User: The target is a DUF4192 family protein from Streptomyces, possibly a single domain of it: MVSSEIILGLQDPQTRDAALSTGEGDDLPYERQLWGNLARRCVPPHTDKAPPLLTLLGWAAWRQGDTTTASHAFTDALDIYPGYTLAGLLLGEIRTECDPASILEVFRDEAARFTASRADLDTL

The starting binder is a nanobody, numbered sequentially along its chain: QVQLQESGGGLVQAGGSLRLSCAASGNISKSLSMGWYRQAPGKEREFVAAIYWKGYTNYADSVKGRFTISRDNAKNTVYLQMNSLKPEDTAVYYCASGFNRYWGQGTQVTVSS

Predicted starting complex, target first:
């Protein structure tokens, strides 16, 4: 899968949200490098495609305890598109010192619910 | 699982005030953000206000200075105080939580000129 296909796929909220729920501690350095590299490829006229990648970058960094990188990444996403809701919500939570493990649980609960709902449809 | 229930909508004259409530029940942590969104007929749902852990707040530019979001942690309830209402504020208002994974049914606000 080429970089442009991955970038375009992450514009879909369900695909982006699935990525929020993935990765264990040892995977996080790889995820930061991946999302950062993809975000830098969002050059004009496709700069507006970067916010999901920057948000995933910031999220991976936050889970490693790097709140400085996380805050910058969320802010960069909002500088490109001030209405990018996910980055705004995460930036708000990081500013209040919320534990990212609690947030990860919410993201993983959603991923599990989507998988279960799709399995029900497939058995019909 | 989280259940959200809005109340307080209605018909009000321009310049008037309304206070919306959103009661949360179920497994929701009161330390996570809750927010308000609105959708006018024929338009996309838009952000209005959010309140975060420890009381940090954020507002859409169109409502700053007129709307105030607050939370009563003892009741697991979030409020939206809407002052100086304009006809442009007419919409269905939705409460959301869990990074917009949980939504209430919506409450209608109609502002007449």
């Amino acid at each position: 899968m080429v970089s442009s296909e991955i970038i375009l796929g992450l514009q879909d909220p369900q695909t982006r949200d699935a990525a929020l729920s993935t990765g264990e501690g040892d995977d996080l350095p790889y995820e930061r490098q991946l999302w950062g590299n993809l975000a830098r490829r969002c050059v004009p006229p496709h700069t507006d495609k970067a916010p999901p990648l920057l948000t995933l970058l910031g999220w991976a960094a936050w889970r490693q305890g790097d709140t400085t990188t996380a805050s910058h990444a969320f802010t960069d996403a909002l500088d490109i598109y001030p209405g990018y809701t996910l980055a705004g919500l995460l930036l708000g939570e990081i500013r209040t010192e919320c534990d990212p493990a609690s947030i990860l649980e919410v993201f993983r609960d959603e991923a599990a619910r989507f998988t279960a709902s799709r399995a029900d449809l497939d058995t019909l | 699982q989280v259940q959200l229930q809005e109340s307080g909508g209605g018909l009000v004259q321009a310049g008037g005030s309304l206070r919306l409530s959103c009661a949360a029940s179920g497994n929701i942590s009161k330390s996570l953000s809750m927010g308000w969104y609105r959708q006018a007929p024929g338009k996309e749902r838009e952000f209005v206000a959010a309140i975060y852990w420890k009381g940090y707040t954020n507002y859409a530019d169109s409502v700053k200075g007129r709307f105030t979001i607050s939370r009563d942690n003892a009741k697991n309830t979030v409020y939206l105080q809407m002052n100086s209402l304009k006809p442009e504020d007419t919409a269905v208002y939705y409460c959301a939580s869990g990074f917009n994974r949980y939504w209430g049914q919506g409450t209608q606000v109609t502002v007449s000129s």

Advisor: All structures and binding outcomes here are computed predictions, not measurements.

User: With L32M+S33G in its CDR1, does the nanobody hold the target better or worse than the starting design does?

Advisor: Worse, by prediction. Methionine is more flexible than leucine, and glycine removes serine's hydroxyl, but neither design is placed reliably on the target, so contacts cannot explain the difference. The starting design stays.

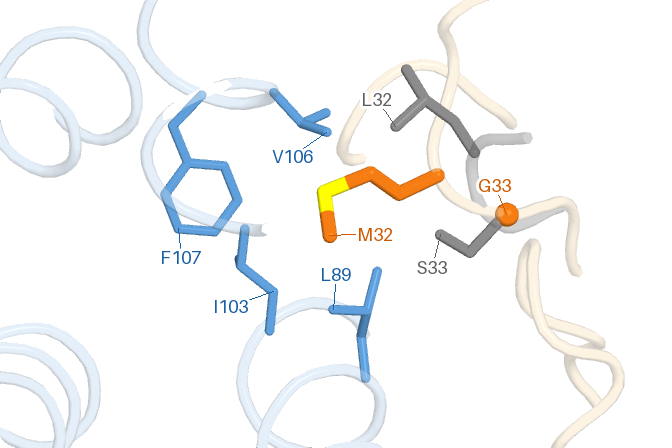
L32M+S33G near target L89, I103, V106 and F107, with the old binder laid onto the new pose, old side chains gray, new ones orange and target residues blue. In every panel, a dashed line is a polar contact in that particular model; a bond that most other predictions lack is treated as absent in the text.

User: Is Y52F+F99L favourable or unfavourable for binding?

Advisor: Highly favourable in the prediction, and a credible pose emerges. Binder F52 in CDR2, lacking tyrosine's hydroxyl, lies against target G92, E93 and T96. Binder L99 in CDR3 nestles against target L89, L90 and I103, a hydrophobic patch that plausibly suits a smaller, branched side chain. Neither mutation can be credited alone. Both carry forward in the best design so far.

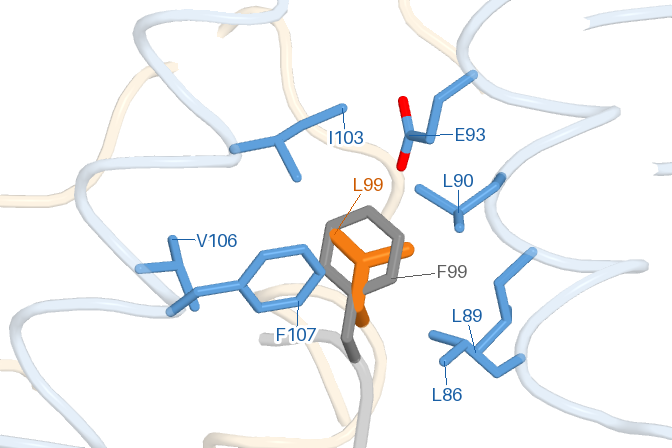
F99L among target L89, L90, I103 and F107.

User: Does S29E+F52S lose or gain affinity against that design?

Advisor: It is predicted to lose a great deal. In CDR1, binder S29 hydrogen-bonds to target S102, whereas glutamate finds no lasting partner. Serine at 52 keeps the contact with target T96 but gives up G92 and E93, probably because it covers much less helix than the ring. Either loss could matter, and neither mutation is kept.

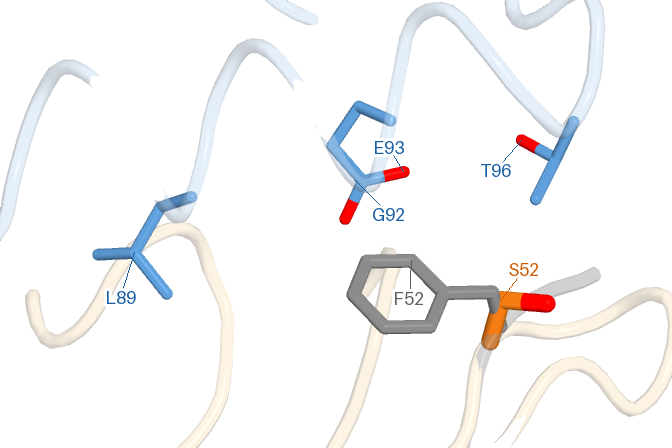
F52S beside target G92, E93 and T96.

User: Would the S31F+S33T variant bind any differently?

Advisor: Yes, far more weakly by prediction, with no dependable pose. In the best design so far, binder S31 grazes target E93, C98 and S102, while binder S33 hydrogen-bonds to E93 through both backbone and side chain. Threonine keeps a hydroxyl, but its extra methyl might disturb that geometry, or the ring at 31 might not fit. The serines stay.

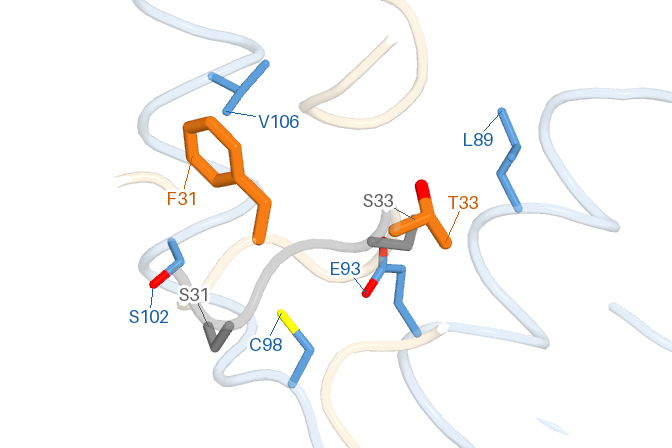
S31F+S33T laid onto the earlier pose, near target E93, C98 and S102.

User: Is binding better or worse with L32I+N100Y?

Advisor: Much worse, as modelled. Binder L32 rests against target C98, and binder N100 in CDR3 against target L89, but the variant has no clear placement. Isoleucine branches closer to the backbone and tyrosine is much bulkier than asparagine, so either could upset the fit. Both are dropped.

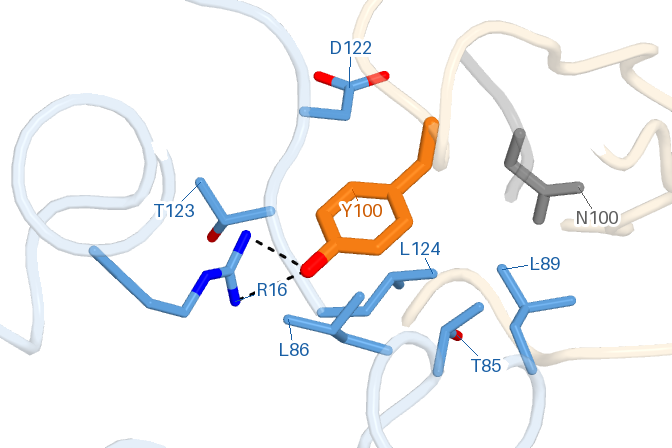
N100Y near target R16, T85, L86 and L89.

User: Is F52D+W53R in CDR2 favourable or unfavourable?

Advisor: The prediction is strongly unfavourable, and the pose becomes uncertain. Beforehand, binder F52 covers target G92, E93 and T96, while binder W53 only brushes T96. Aspartate would replace a packing ring with a negative charge near target E93, a plausible cost, though this trial cannot separate the two mutations. The pair is not kept.

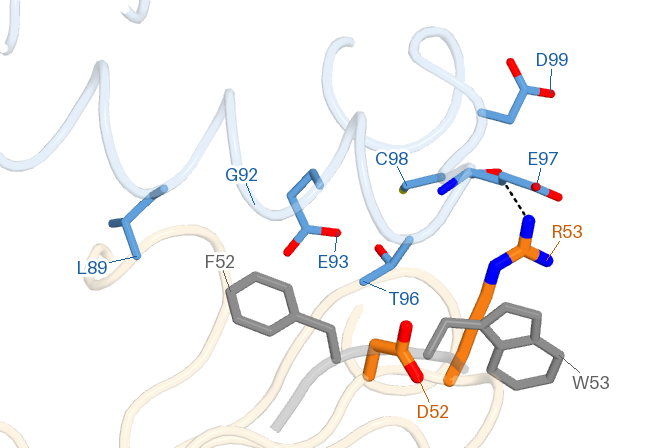
F52D+W53R near target G92, E93, T96 and E97.

User: Does L99G lose or gain affinity?

Advisor: It loses heavily in the prediction, leaving no trustworthy pose. Glycine removes the whole side chain that meets target L89, L90 and I103, and it may also loosen CDR3. Because this mutation comes alone, it suggests that filling the hydrophobic patch matters. Binder L99 remains.

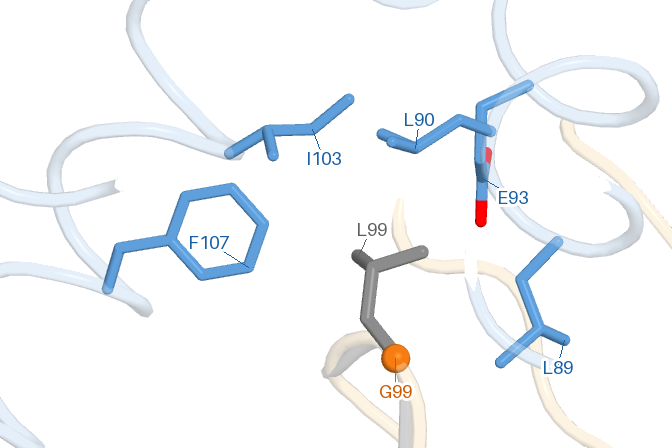
L99G laid onto the earlier pose, facing target L89, L90 and I103.

User: Would K54R change binding at all?

Advisor: Yes, predicted binding is far weaker. Binder K54 in CDR2 forms a salt bridge with target E97. With arginine the nanobody adopts a different pose, and the new side chain lies against target E93 and pairs with its charge instead. Keeping a positive charge is apparently not enough, and the side chain's shape may influence which glutamate it engages. Lysine stays.

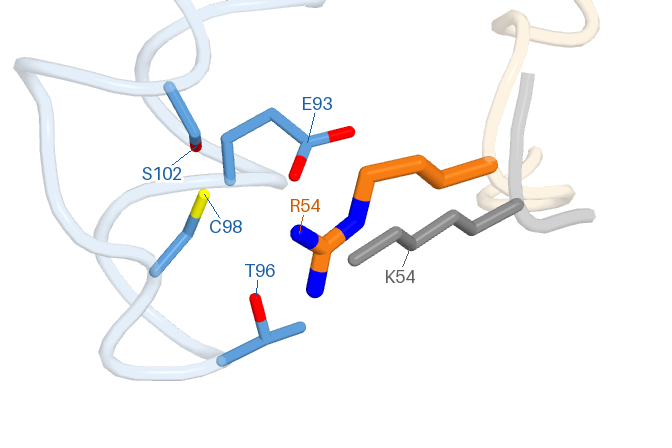
K54R near target E93, T96 and C98, with the old binder laid onto the new pose.

User: Does the F52H variant bind better or worse than the best design so far?

Advisor: Far worse, according to the prediction, and the binder no longer has a well-defined position. Histidine retains a flat ring, but a smaller, more polar one. The helical surface at target G92, E93 and T96, left open by glycine's lack of a side chain, seems to prefer a broad nonpolar face. Binder F52 is retained.

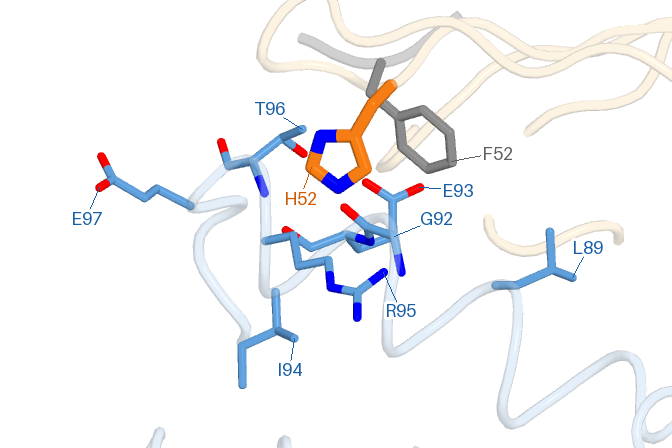
F52H laid onto the earlier pose, beside target G92, E93 and T96.

User: Is S33Q+L99M favourable or unfavourable?

Advisor: Very unfavourable, as computed, with no reliable pose. Glutamine can form hydrogen bonds, but may be too long to reproduce binder S33's bond to target E93. Methionine is hydrophobic, but lacks leucine's branched shape against target L89, L90 and I103. Either could be responsible, and neither carries forward.

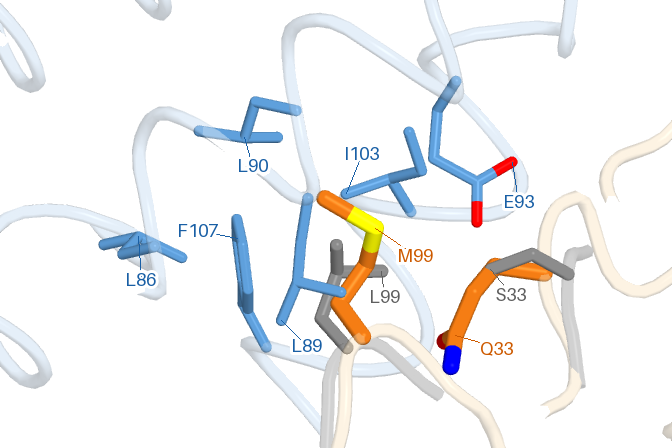
S33Q+L99M laid onto the earlier pose, near target L89, L90, E93 and I103.

User: Does S31P+R101I lose or gain affinity?

Advisor: A large loss is predicted, and the placement is unresolved. Binder R101 in CDR3 forms salt bridges with target D17 and E110 and leans on V106 and E110, despite the like charge of target R16 nearby. Isoleucine cannot make those bridges. Proline, replacing the lightly contacting binder S31, could also distort CDR1, so the cause is ambiguous. Both are discarded.

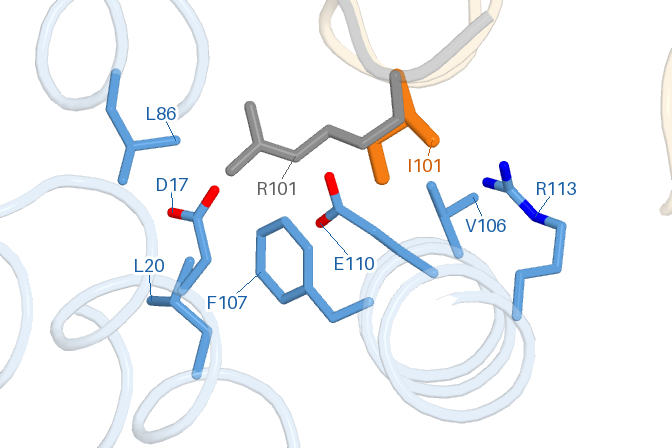
R101I laid onto the earlier pose, among target D17, V106, E110 and R113.

User: Would G98I+L99F bind any differently?

Advisor: Yes, the prediction is much weaker binding, without a convincing pose. Binder G98 just skims target V106, and isoleucine adds bulk while restricting the backbone. Position 99 returns to the starting phenylalanine, which may fit target L89, L90 and I103 less well than leucine. Their effects cannot be separated, and the best design so far stands.

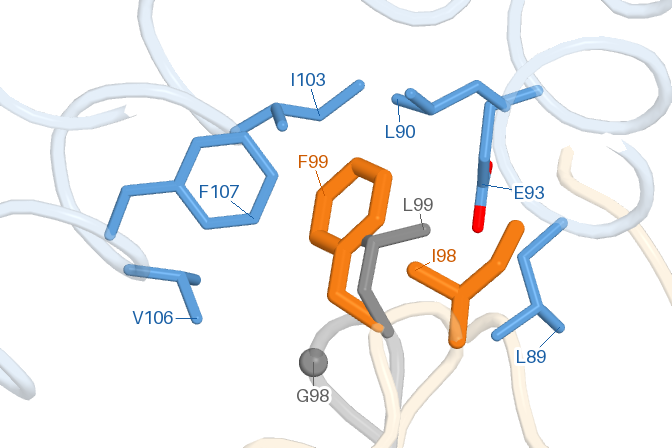
G98I+L99F laid onto the earlier pose, near target L89, L90, I103 and V106.

User: Is binding better or worse with F52R?

Advisor: Predicted binding is much worse, and no pose is well supported. Arginine could in principle pair with target E93, but it replaces the ring lying across G92, E93 and T96 with a flexible, charged chain. As with histidine, the inference is that this spot rewards nonpolar packing. Binder F52 stays.

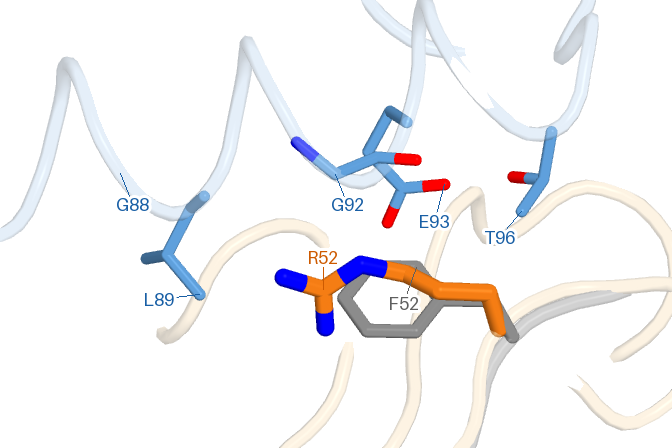
F52R laid onto the earlier pose, beside target G92, E93 and T96.

User: Is S31A favourable or unfavourable?

Advisor: Strongly unfavourable by prediction, with the pose again in doubt. Only a hydroxyl is removed, and binder S31 makes just glancing contact with target E93, C98 and S102, so the contacts do not explain an effect this large. Serine may help shape CDR1, which would also fit the phenylalanine and proline trials. Binder S31 is kept.

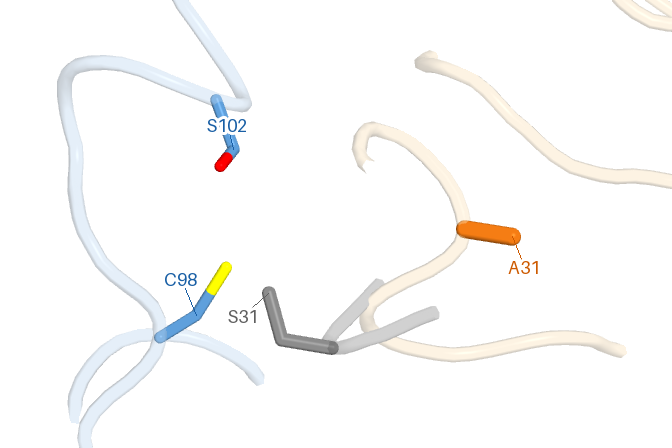
S31A laid onto the earlier pose, near target C98 and S102.

User: Does W53R alone lose or gain affinity?

Advisor: It gains predicted affinity. Where tryptophan only brushes target T96, arginine hydrogen-bonds to that residue's backbone and lies along T96, E97 and C98. Its long polar side chain seems to suit the place where this helix becomes a loop. Elsewhere, binder Y102 gains contact with target R113, while binder S29 loses its bond to target S102 and binder L32 leaves target C98.

W53R joins the best design so far. The result also points to F52D as the damaging mutation in the earlier pair.

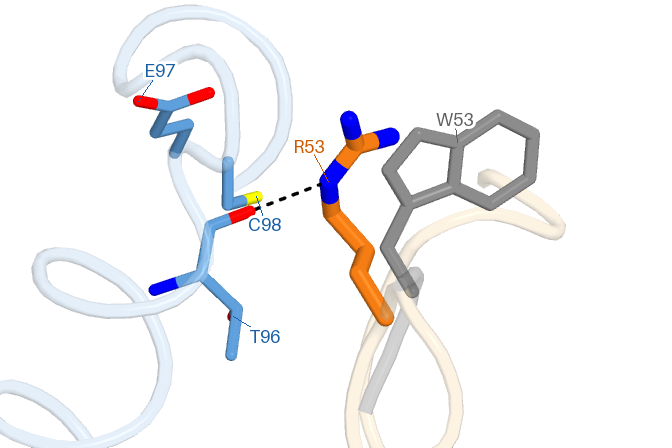
W53R beside target T96, E97 and C98.

User: Would S33H+F52I bind any differently from this updated design?

Advisor: Yes, far more weakly in the prediction, with no settled pose. Histidine may be too large to preserve binder S33's hydrogen bonds to target E93. Isoleucine is nonpolar but lacks the flat face that binder F52 now lays across target L89, G92, E93 and T96. Neither can be blamed alone, and both are dropped.

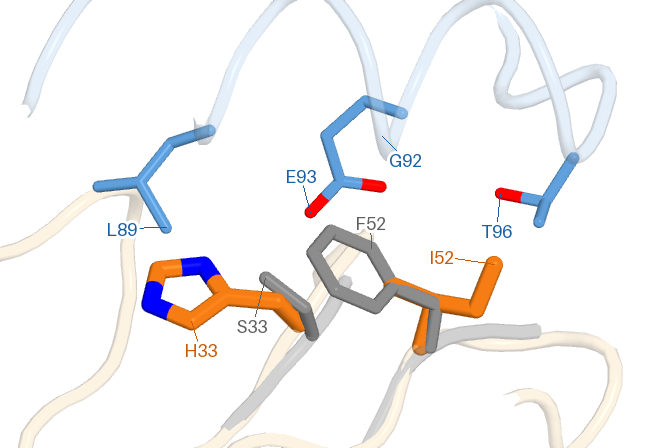
S33H+F52I laid onto the earlier pose, near target L89, G92, E93 and T96.

User: Which design is best overall, and what does this target want from a binder?

Advisor: The best carries Y52F+W53R+F99L. It is predicted to bind far better than the start, with a moderately confident interface, and its sequence is: QVQLQESGGGLVQAGGSLRLSCAASGNISKSLSMGWYRQAPGKEREFVAAIFRKGYTNYADSVKGRFTISRDNAKNTVYLQMNSLKPEDTAVYYCASGLNRYWGQGTQVTVSS

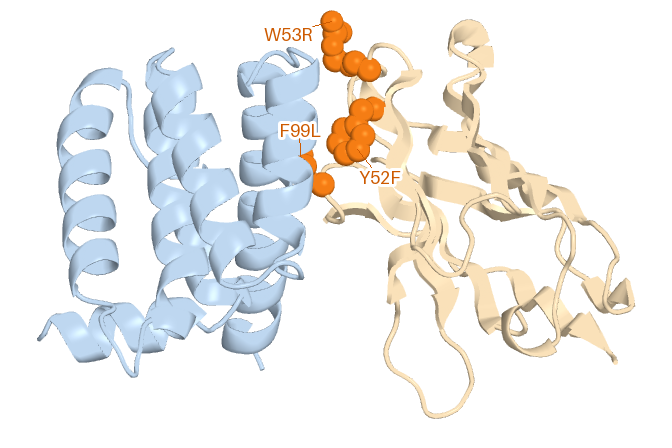
The final complex, with the target pale blue, the binder pale orange and the side chains that differ from the start as orange spheres.

The predictions favour two nonpolar anchors on the binder: phenylalanine at 52 across target L89, G92, E93 and T96, and leucine at 99 against target L89, L90, I103 and F107. Around them, they favour arginine at 53 for the backbone of target T96, lysine at 54 for target E97, and serine at 31.

Other modelled contacts look worth preserving, though no trial isolates them. Binder S33 hydrogen-bonds to target E93, and binder R101 bridges target D17 and E110. Binder Y56 and N100 rest on target T96 and L89 respectively, while binder Y102 lies against target V106 and R113 and hydrogen-bonds to D109.

The predictions argue against polar or charged side chains at binder 52, removing the side chain at 99, and assuming that conservative mutations such as K54R or S31A are harmless.